Mutations in a minibinder against a Nocardia Knr4/Smi1-like protein

The target was a Knr4/Smi1-like domain-containing protein from Nocardia.

Target sequence: MDDELRARLDWIRGRLAWLRGRVALSARSFDSGDPPWVRLHSFHTWPVRPELLADLEAAMRGTLPRDFRAFLADIGVGAGPYCGVSWVRMVRSAHTACARPFPPGEQGPLGPGSGGGYLVISDVGYGDFIGLIVAGPARGRVVYLGHRRGEWSLGPDFLDYYQSWLNHAAARLDAEARSRPDDPGQWMPGVRGSGPRQVTSRQPGGRSANGGASGVLEQDTTVQPG

Starting binder sequence: SRLKKLGQKYVDLYLKILDKIKSLEEMLEFEKKFNEEHPEMEELTEEWREVKSKKKPGEPLTKEEREKLEKIVEKPIEILKKY

Computed backbone of the complex, before any changes:
Amino acid sequence: MDDELRARLDWIRGRLAWLRGRVALSARSFDSGDPPWVRLHSFHTWPVRPELLADLEAAMRGTLPRDFRAFLADIGVGAGPYCGVSWVRMVRSAHTACARPFPPGEQGPLGPGSGGGYLVISDVGYGDFIGLIVAGPARGRVVYLGHRRGEWSLGPDFLDYYQSWLNHAAARLDAEARSRPDDPGQWMPGVRGSGPRQVTSRQPGGRSANGGASGVLEQDTTVQPG
Amino acid sequence: SRLKKLGQKYVDLYLKILDKIKSLEEMLEFEKKFNEEHPEMEELTEEWREVKSKKKPGEPLTKEEREKLEKIVEKPIEILKKY
């Protein structure tokens, strides 16, 4: 592992630990449209041991992008944008992940031509998913699989995607710490997901979601409970 | 609001459980067992999503919607207290 990759993973680890100590302050955990019990993580992660990574790659009949493989080994699954980084979804999507390359381009229609080349890593909710491109010209980038609208759109490389989410999560916690817990205005999705997420139906593919490059965190979400 | 307080209570209980889980294998086993023992969680998820699916981003909850979500979240809170 080179020094730059190690420094990025160390930064992510420190940021997760920082957020984990503050997650109890966030009233916006309900912003995604999903109830709190759908999420597994609250900024917790569980590293994936080498045998399981090898099994996943065998099931894929291919390899994970280097930075993502290092992330899984060092940081792990659990915490992440939307419903987090899901081991179960990765395993379930492995058999088609390298069956054909994901098509070129920055966006396009979902259909037979985009049915492979990615591993499903996260559930957005409402039938949409985040994939990680493992075969084709965009290998290493995430993709929003917008089944509700029938279209996909590429996002950044995985570590940029994850870091943007952490930066956005930290900014949201700072904003909520300055607000009254019972103020419904802070809970409204319209304030970049205002308690709820501000993600539009188009956002996953085409908008600057909840801030920064973290379009996925600003993703189609919902009003907060209170 | 009461809904925000209930949501925070759920998160606090769940964090205590997560702090006890030390490995991916333990997390997968907990999740499997939890889902087997509490199949009602899927129905509660669907009820929650039904309320939320009717709202546009930024649209406030009505009183009736808020009270329904409060009732929905109370059951998972009682479940987590057993752990």
């Amino acid at each position: 592992m080179d020094d730059e990759l190690r420094a990025r993973l160390d930064w992510i680890r420190g940021r997760l630990a920082w957020l984990r100590g503050r997650v109890a302050l966030s009233a916006r955990s309900f912003d995604s449209g999903d109830p709190p019990w759908v999420r597994l993580h609250s900024f917790h992660t569980w590293p994936v041991r080498p045998e399981l990574l090898a099994d996943l790659e065998a099931a894929m009949r291919g390899t994970l992008p280097r930075d993502f493989r290092a992330f899984l080994a060092d940081i792990g699954v659990g915490a992440g944008p939307y419903c987090g980084v899901s081991w179960v979804r990765m395993v379930r999507s492995a058999h088609t992940a390298c069956a054909r390359p994901f098509p070129p381009g920055e966006q396009g229609p979902l259909g037979p031509g985009s049915g492979g080349g990615y591993l499903v890593i996260s559930d957005v909710g409402y039938g949409d998913f985040i994939g990680l491109i493992v075969a084709g010209p965009a290998r290493g980038r995430v993709v929003y699989l917008g089944h509700r609208r029938g279209e996909w759109s590429l996002g950044p490389d995985f570590l940029d995607y994850y870091q943007s989410w952490l930066n956005h999560a930290a900014a949201r916690l700072d904003a909520e710490a300055r607000s009254r817990p019972d103020d419904p205005g802070q809970w409204m999705p319209g304030v970049r997901g205002s308690g709820p997420r501000q993600v539009t139906s188009r956002q996953p593919g085409g908008r600057s979601a909840n801030g920064g490059a973290s379009g996925v965190l600003e993703q189609d979400t919902t009003v907060q409970p209170g | 609001s009461r809904l925000k307080k209930l949501g925070q209570k759920y998160v606090d209980l769940y964090l205590k459980i997560l702090d006890k889980i030390k490995s991916l294998e333990e997390m997968l086993e907990f999740e499997k067992k939890f889902n087997e023992e509490h199949p009602e969680m899927e129905e509660l998820t669907e009820e929650w999503r039904e309320v939320k699916s009717k709202k546009k981003p930024g649209e406030p909850l009505t009183k009736e919607e808020r009270e329904k979500l409060e009732k929905i979240v109370e059951k998972p809170i009682e479940i987590l207290k057993k752990y």

All structures and outcomes described here were predicted by computation, and none was tested experimentally.

The first mutant carried L18I in binder helix 1, where Leu18 lay against target His41, His44 and Trp46. By prediction, it should bind more tightly than the starting design. Ile18 retained His44 and Trp46 but left His41 as the binder shifted. Its branching near the backbone may have fitted these aromatic rings better. The mutant became the incumbent, the design on which further mutations were made.

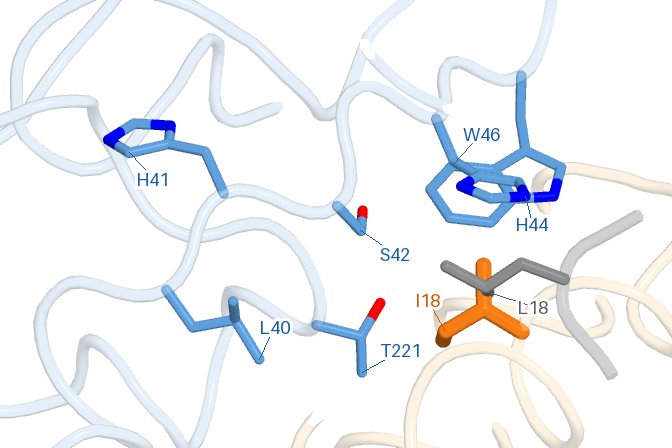
L18I is shown with the old side chain gray, the new one orange and target residues, including His41, His44 and Trp46, blue. Only one of the repeated predictions is pictured each time, with dashes for its possible hydrogen bonds; a bond that most other predictions lack is treated as absent in the text.

E46Q neutralized binder Glu46, a helix 3 residue with no lasting target contact. Under this mutation, predicted affinity hardly moved. Gln46 also found no partner, suggesting that the charge mattered little, and the incumbent was kept.

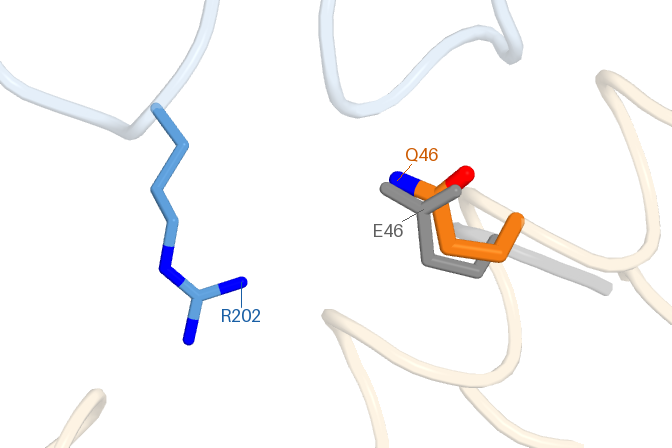
E46Q is shown with target Arg202.

D19L replaced binder Asp19 of helix 1, which only grazed target His44. The mutant was predicted to be a far worse binder and was dropped. Leu19 likewise only brushed His44, while the binder moved and its Leu15 lost target Val23 and Ser42. A hydrophobic side chain at this margin may have disturbed the seating of the helix.

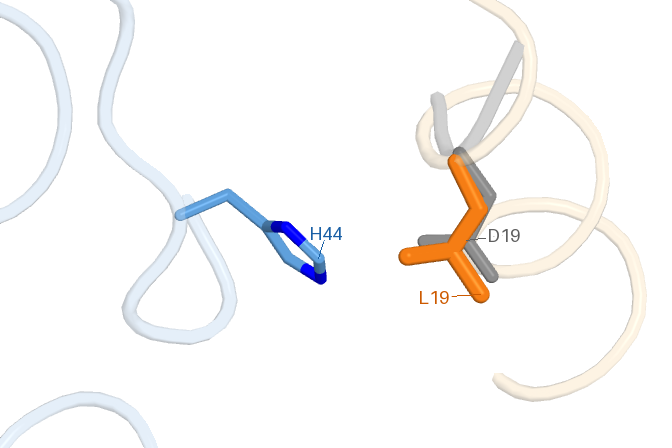
D19L is shown with target His44.

G7E+L15Y+E42Q altered binder helices 1 and 3. Gly7 had skimmed target Phe30 and Pro36, Leu15 had rested on target Val23 and Ser42, and Glu42 had no stable partner. For this mutant, computed affinity rose, and it became the incumbent. Glu7 met target Pro36 and formed a salt bridge with Arg39, Tyr15 added target Leu40, and Gln42 remained unengaged. Binder Lys52 lost a hydrogen bond to the backbone of target Phe30. The new charge pair or the broader packing could have helped, but their effects were not separated.

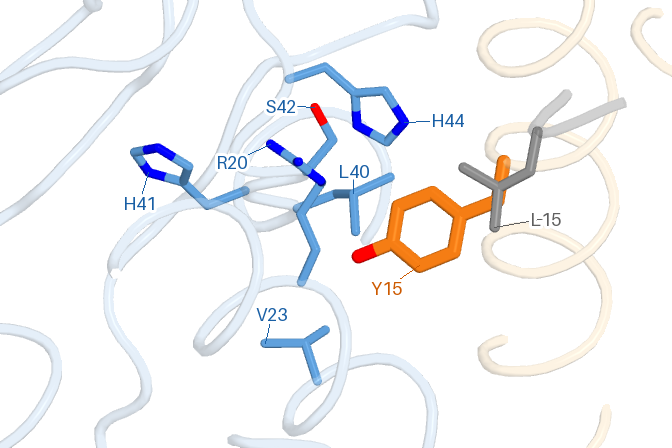
L15Y is shown with target residues including Val23, Leu40 and Ser42.

E7R reversed the charge of binder Glu7, the partner of target Pro36 and Arg39. In this mutant, modelled recognition of the target was poorer than in the incumbent, so Glu7 stayed. Arg7 lay against target Phe30 and Pro36 without the salt bridge. A positive side chain probably suited the neighborhood of a target arginine less well.

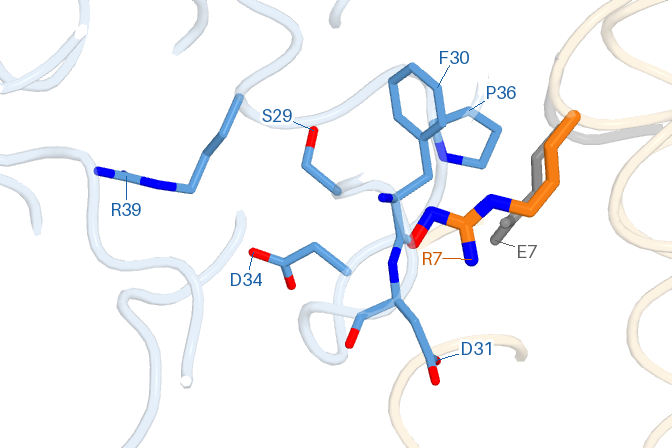
E7R is shown with target residues including Phe30, Pro36 and Arg39.

Y15F+E25R removed the hydroxyl of binder Tyr15, which touched target Val23, Leu40 and Ser42, and reversed the charge of Glu25 in helix 2, which paired with target Arg49 and touched Leu52. Given these mutations, the binder was expected to fall short of the incumbent, and neither was kept. It docked differently, with Phe15 on target Trp46 and Val77 and Arg25 lacking a steady partner. Repulsion from target Arg49 was a plausible cause, although Y15F could have contributed.

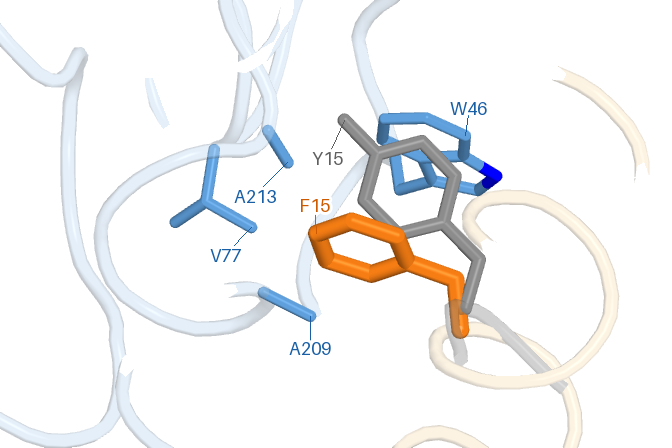
Y15F is shown with target residues including Trp46 and Val77, with the old binder superimposed on the new pose.

N35A+Q42L changed binder Asn35 in helix 2 and Gln42 in helix 3, neither in regular contact with the target. As modelled, this mutant should bind about as well as the incumbent, which was retained. Both new residues also stayed clear of the target, which probably explained the tolerance, although binder Glu25 lost its packing against target Arg49.

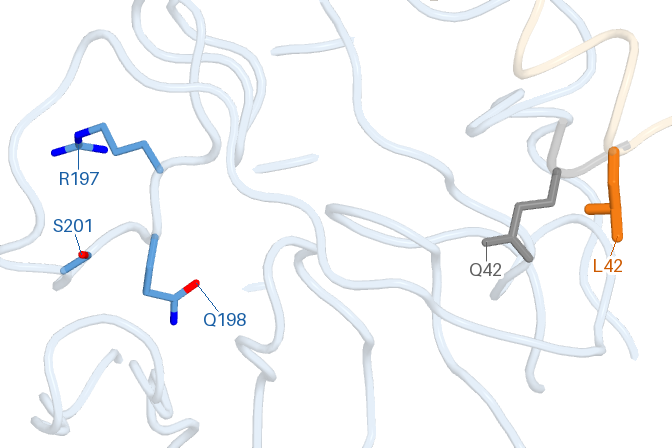
Q42L is shown with target Arg197, Gln198 and Ser201.

Y10H replaced binder Tyr10, a helix 1 residue lying against target Pro36 and Trp37. Under this mutation, predicted affinity moved downward, and tyrosine was kept. His10 touched the same residues, so the contacts alone did not explain the decline. Its smaller, more polar ring may have covered this nonpolar patch less effectively.

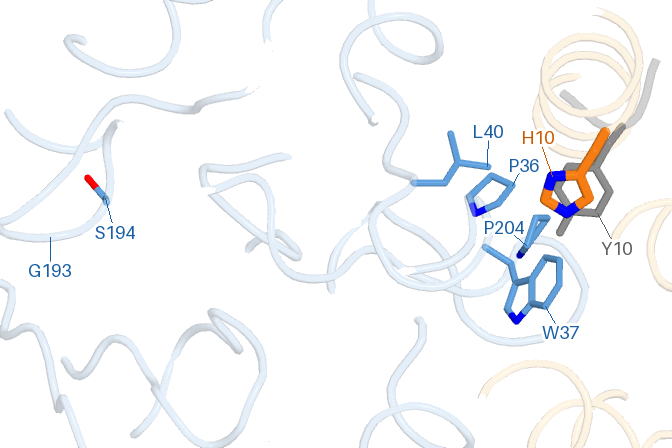
Y10H is shown with target residues including Pro36, Trp37 and Leu40.

S23M+M41I altered binder Ser23, a loop residue in glancing contact with target Trp46, and Met41 of helix 3, which leaned on target Trp37. The pair was predicted to give a far worse binder and was discarded. The mutant could not be placed reliably on the target, leaving its contacts unknown. Crowding near Trp46 or a poor fit of branched isoleucine against Trp37 might have been responsible.

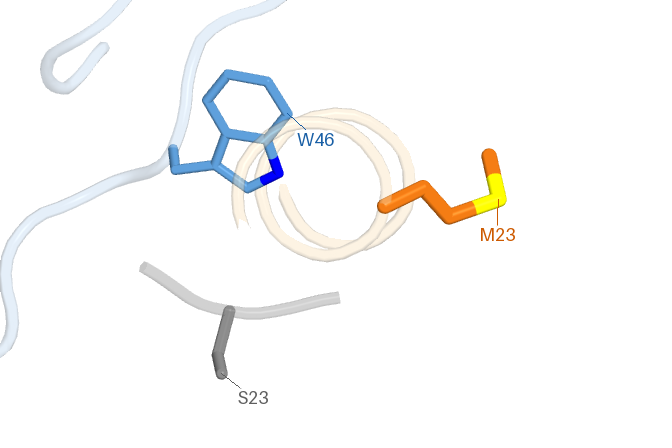
S23M is shown with target Trp46, with the mutant superimposed on the earlier design's pose.

F30Y+R49G changed binder Phe30 in helix 2, which had no persistent target contact, and binder Arg49 in helix 3, which formed a salt bridge with target Asp34. For this mutant, computed affinity stayed roughly level, and the incumbent stood. Neither new residue engaged the target, but binder Trp48 gained a hydrogen bond to the backbone of target Gly33, and binder Val73 reached target Pro36. The lost bridge may have been worth little, or these gains may have offset it.

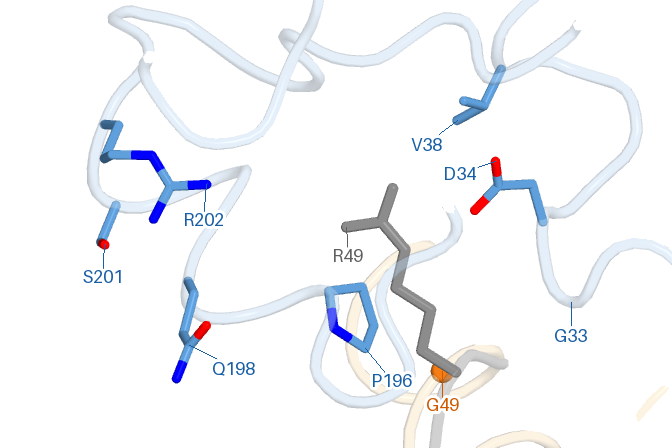
Binder R49G is shown with target residues including Gly33, Asp34 and Val38.

Y15L+D19K restored leucine at binder position 15, where tyrosine touched target Val23, Leu40 and Ser42, and replaced Asp19, by then hydrogen-bonded to target His44. In this mutant, predicted recognition improved, and it became the incumbent. Leu15 touched only Ser42, and Lys19 merely grazed His44. As the binder shifted, however, its Glu7 gained a salt bridge with target Arg28 and its Tyr10 reached target Leu40. The benefit may have come from this reseating of helix 1, and could not be assigned to either mutation alone.

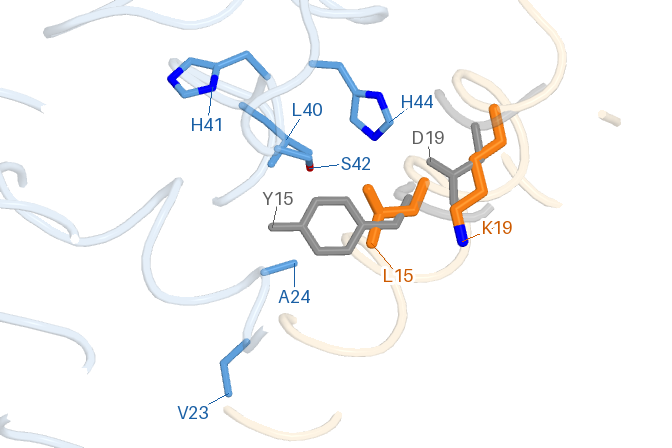
Y15L+D19K is shown with target residues including Val23, Leu40, Ser42 and His44.

Y10A removed the ring of binder Tyr10, which now spanned target Pro36, Trp37 and Leu40. Given this mutation, the binder was expected to fall far short of the incumbent, and it was set aside. Ala10 retained only Pro36. Binder Leu44 also lost target Trp37, although binder Trp48 reached that residue and binder Ile18 reached target His41. Together with Y10H, this suggested that the patch favored a large aromatic ring.

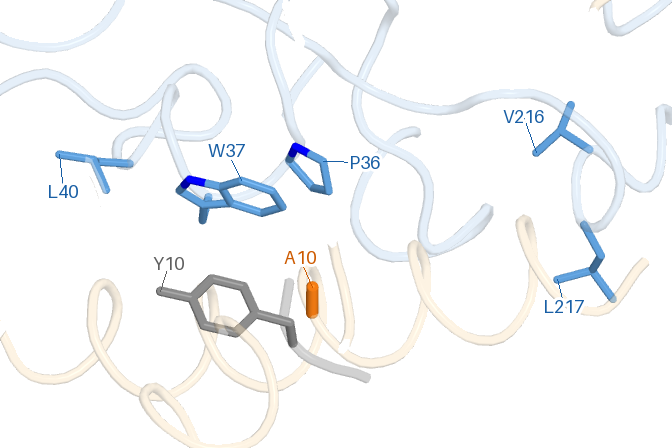
Y10A is shown with target residues including Pro36, Trp37 and Leu40.

M41R introduced a charge at binder Met41, which lay against target Trp37 and Leu217. Under this mutation, modelled affinity moved sharply downward, so methionine stayed. Arg41 kept Trp37 but not Leu217. Binder Val73 gained target Pro36, while binder Leu44 lost target Trp37 and binder Glu7 lost its bridge to target Arg28. The hydrophobic cluster around Trp37 probably accommodated a charge poorly.

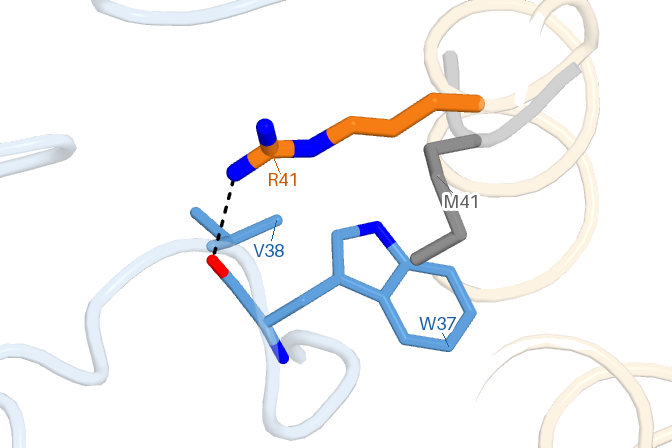
M41R is shown with target Trp37 and Val38, with the old binder superimposed on the new pose.

E7D+P39L+V73L changed binder Glu7, which paired with target Arg28 and touched Pro36; binder Pro39, unengaged in helix 3; and binder Val73 of helix 4, which rested on target Trp37. The prediction marked this as a much worse binder, and it was not carried forward. Asp7 paired with target Arg39 instead and touched Phe30 and Pro36, Leu39 remained unengaged, and Leu73 moved to target Pro36. Binder Tyr10 and Leu24 lost target Leu40 and Val77, respectively. A shorter acid, added bulk near Trp37 or a backbone altered by the loss of proline could each have displaced the binder.

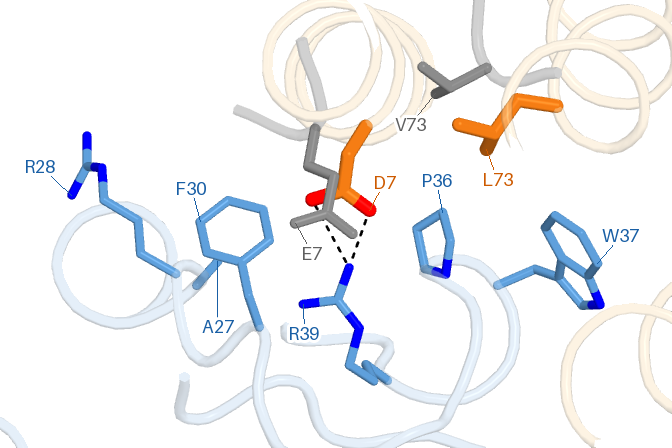
E7D+V73L is shown with target residues including Arg28, Phe30, Pro36, Trp37 and Arg39.

E25D shortened binder Glu25, which both lay along target Arg49 and formed a salt bridge with it. For this mutant, predicted affinity fell, and glutamate was retained. Asp25 kept the bridge but lost the packing, while binder Lys52 gained a salt bridge with target Asp31. The site therefore appeared to reward the length of glutamate as well as its charge.

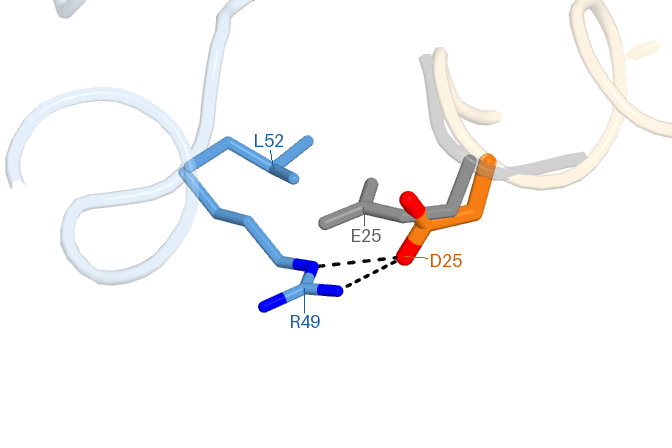
E25D is shown with target Arg49 and Leu52.

The best design overall was the incumbent established by Y15L+D19K. It differed from the start by G7E+L18I+D19K+E42Q, position 15 having returned to leucine. It was predicted to bind far better than the starting design, and its interface was modelled with confidence.

Final binder sequence: SRLKKLEQKYVDLYLKIIKKIKSLEEMLEFEKKFNEEHPEMQELTEEWREVKSKKKPGEPLTKEEREKLEKIVEKPIEILKKY

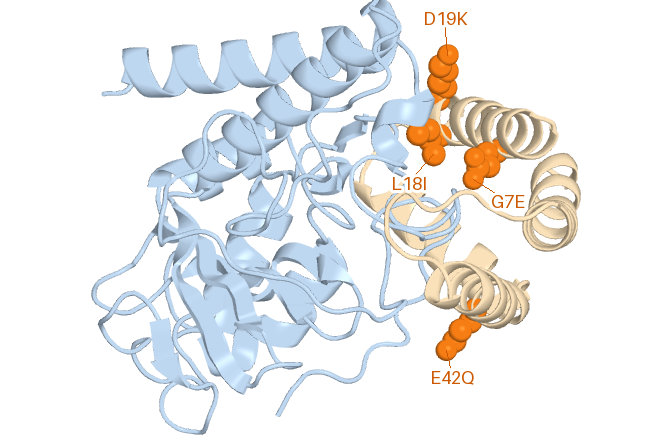
The whole final complex is shown with the target pale blue, the binder pale orange and side chains that differ from the start as orange spheres.

Overall, the predictions favored hydrophobic enclosure of target Pro36 and Trp37, with a large aromatic ring at binder position 10 and methionine at 41, supported by Leu44, Trp48, Ile72, Val73 and Pro76. They also favored isoleucine at binder position 18, against target His44 and Trp46. Binder Leu24 covered target Val48, Val77 and Trp87, but was never varied. Glutamate was preferred at binder positions 7 and 25, the former facing target Arg28 or Arg39 and the latter target Arg49, while binder position 19 appeared to suit a polar side chain.

The predictions argued against shrinking binder Tyr10, placing arginine at 7 or 41, placing leucine at 19 and shortening Glu25. Aspartate at 7, arginine at 25, isoleucine at 41 and leucine at 73 were also suspect, though tried only in combinations. The substitutions tried at binder positions 30, 35, 42, 46 and 49 were tolerated.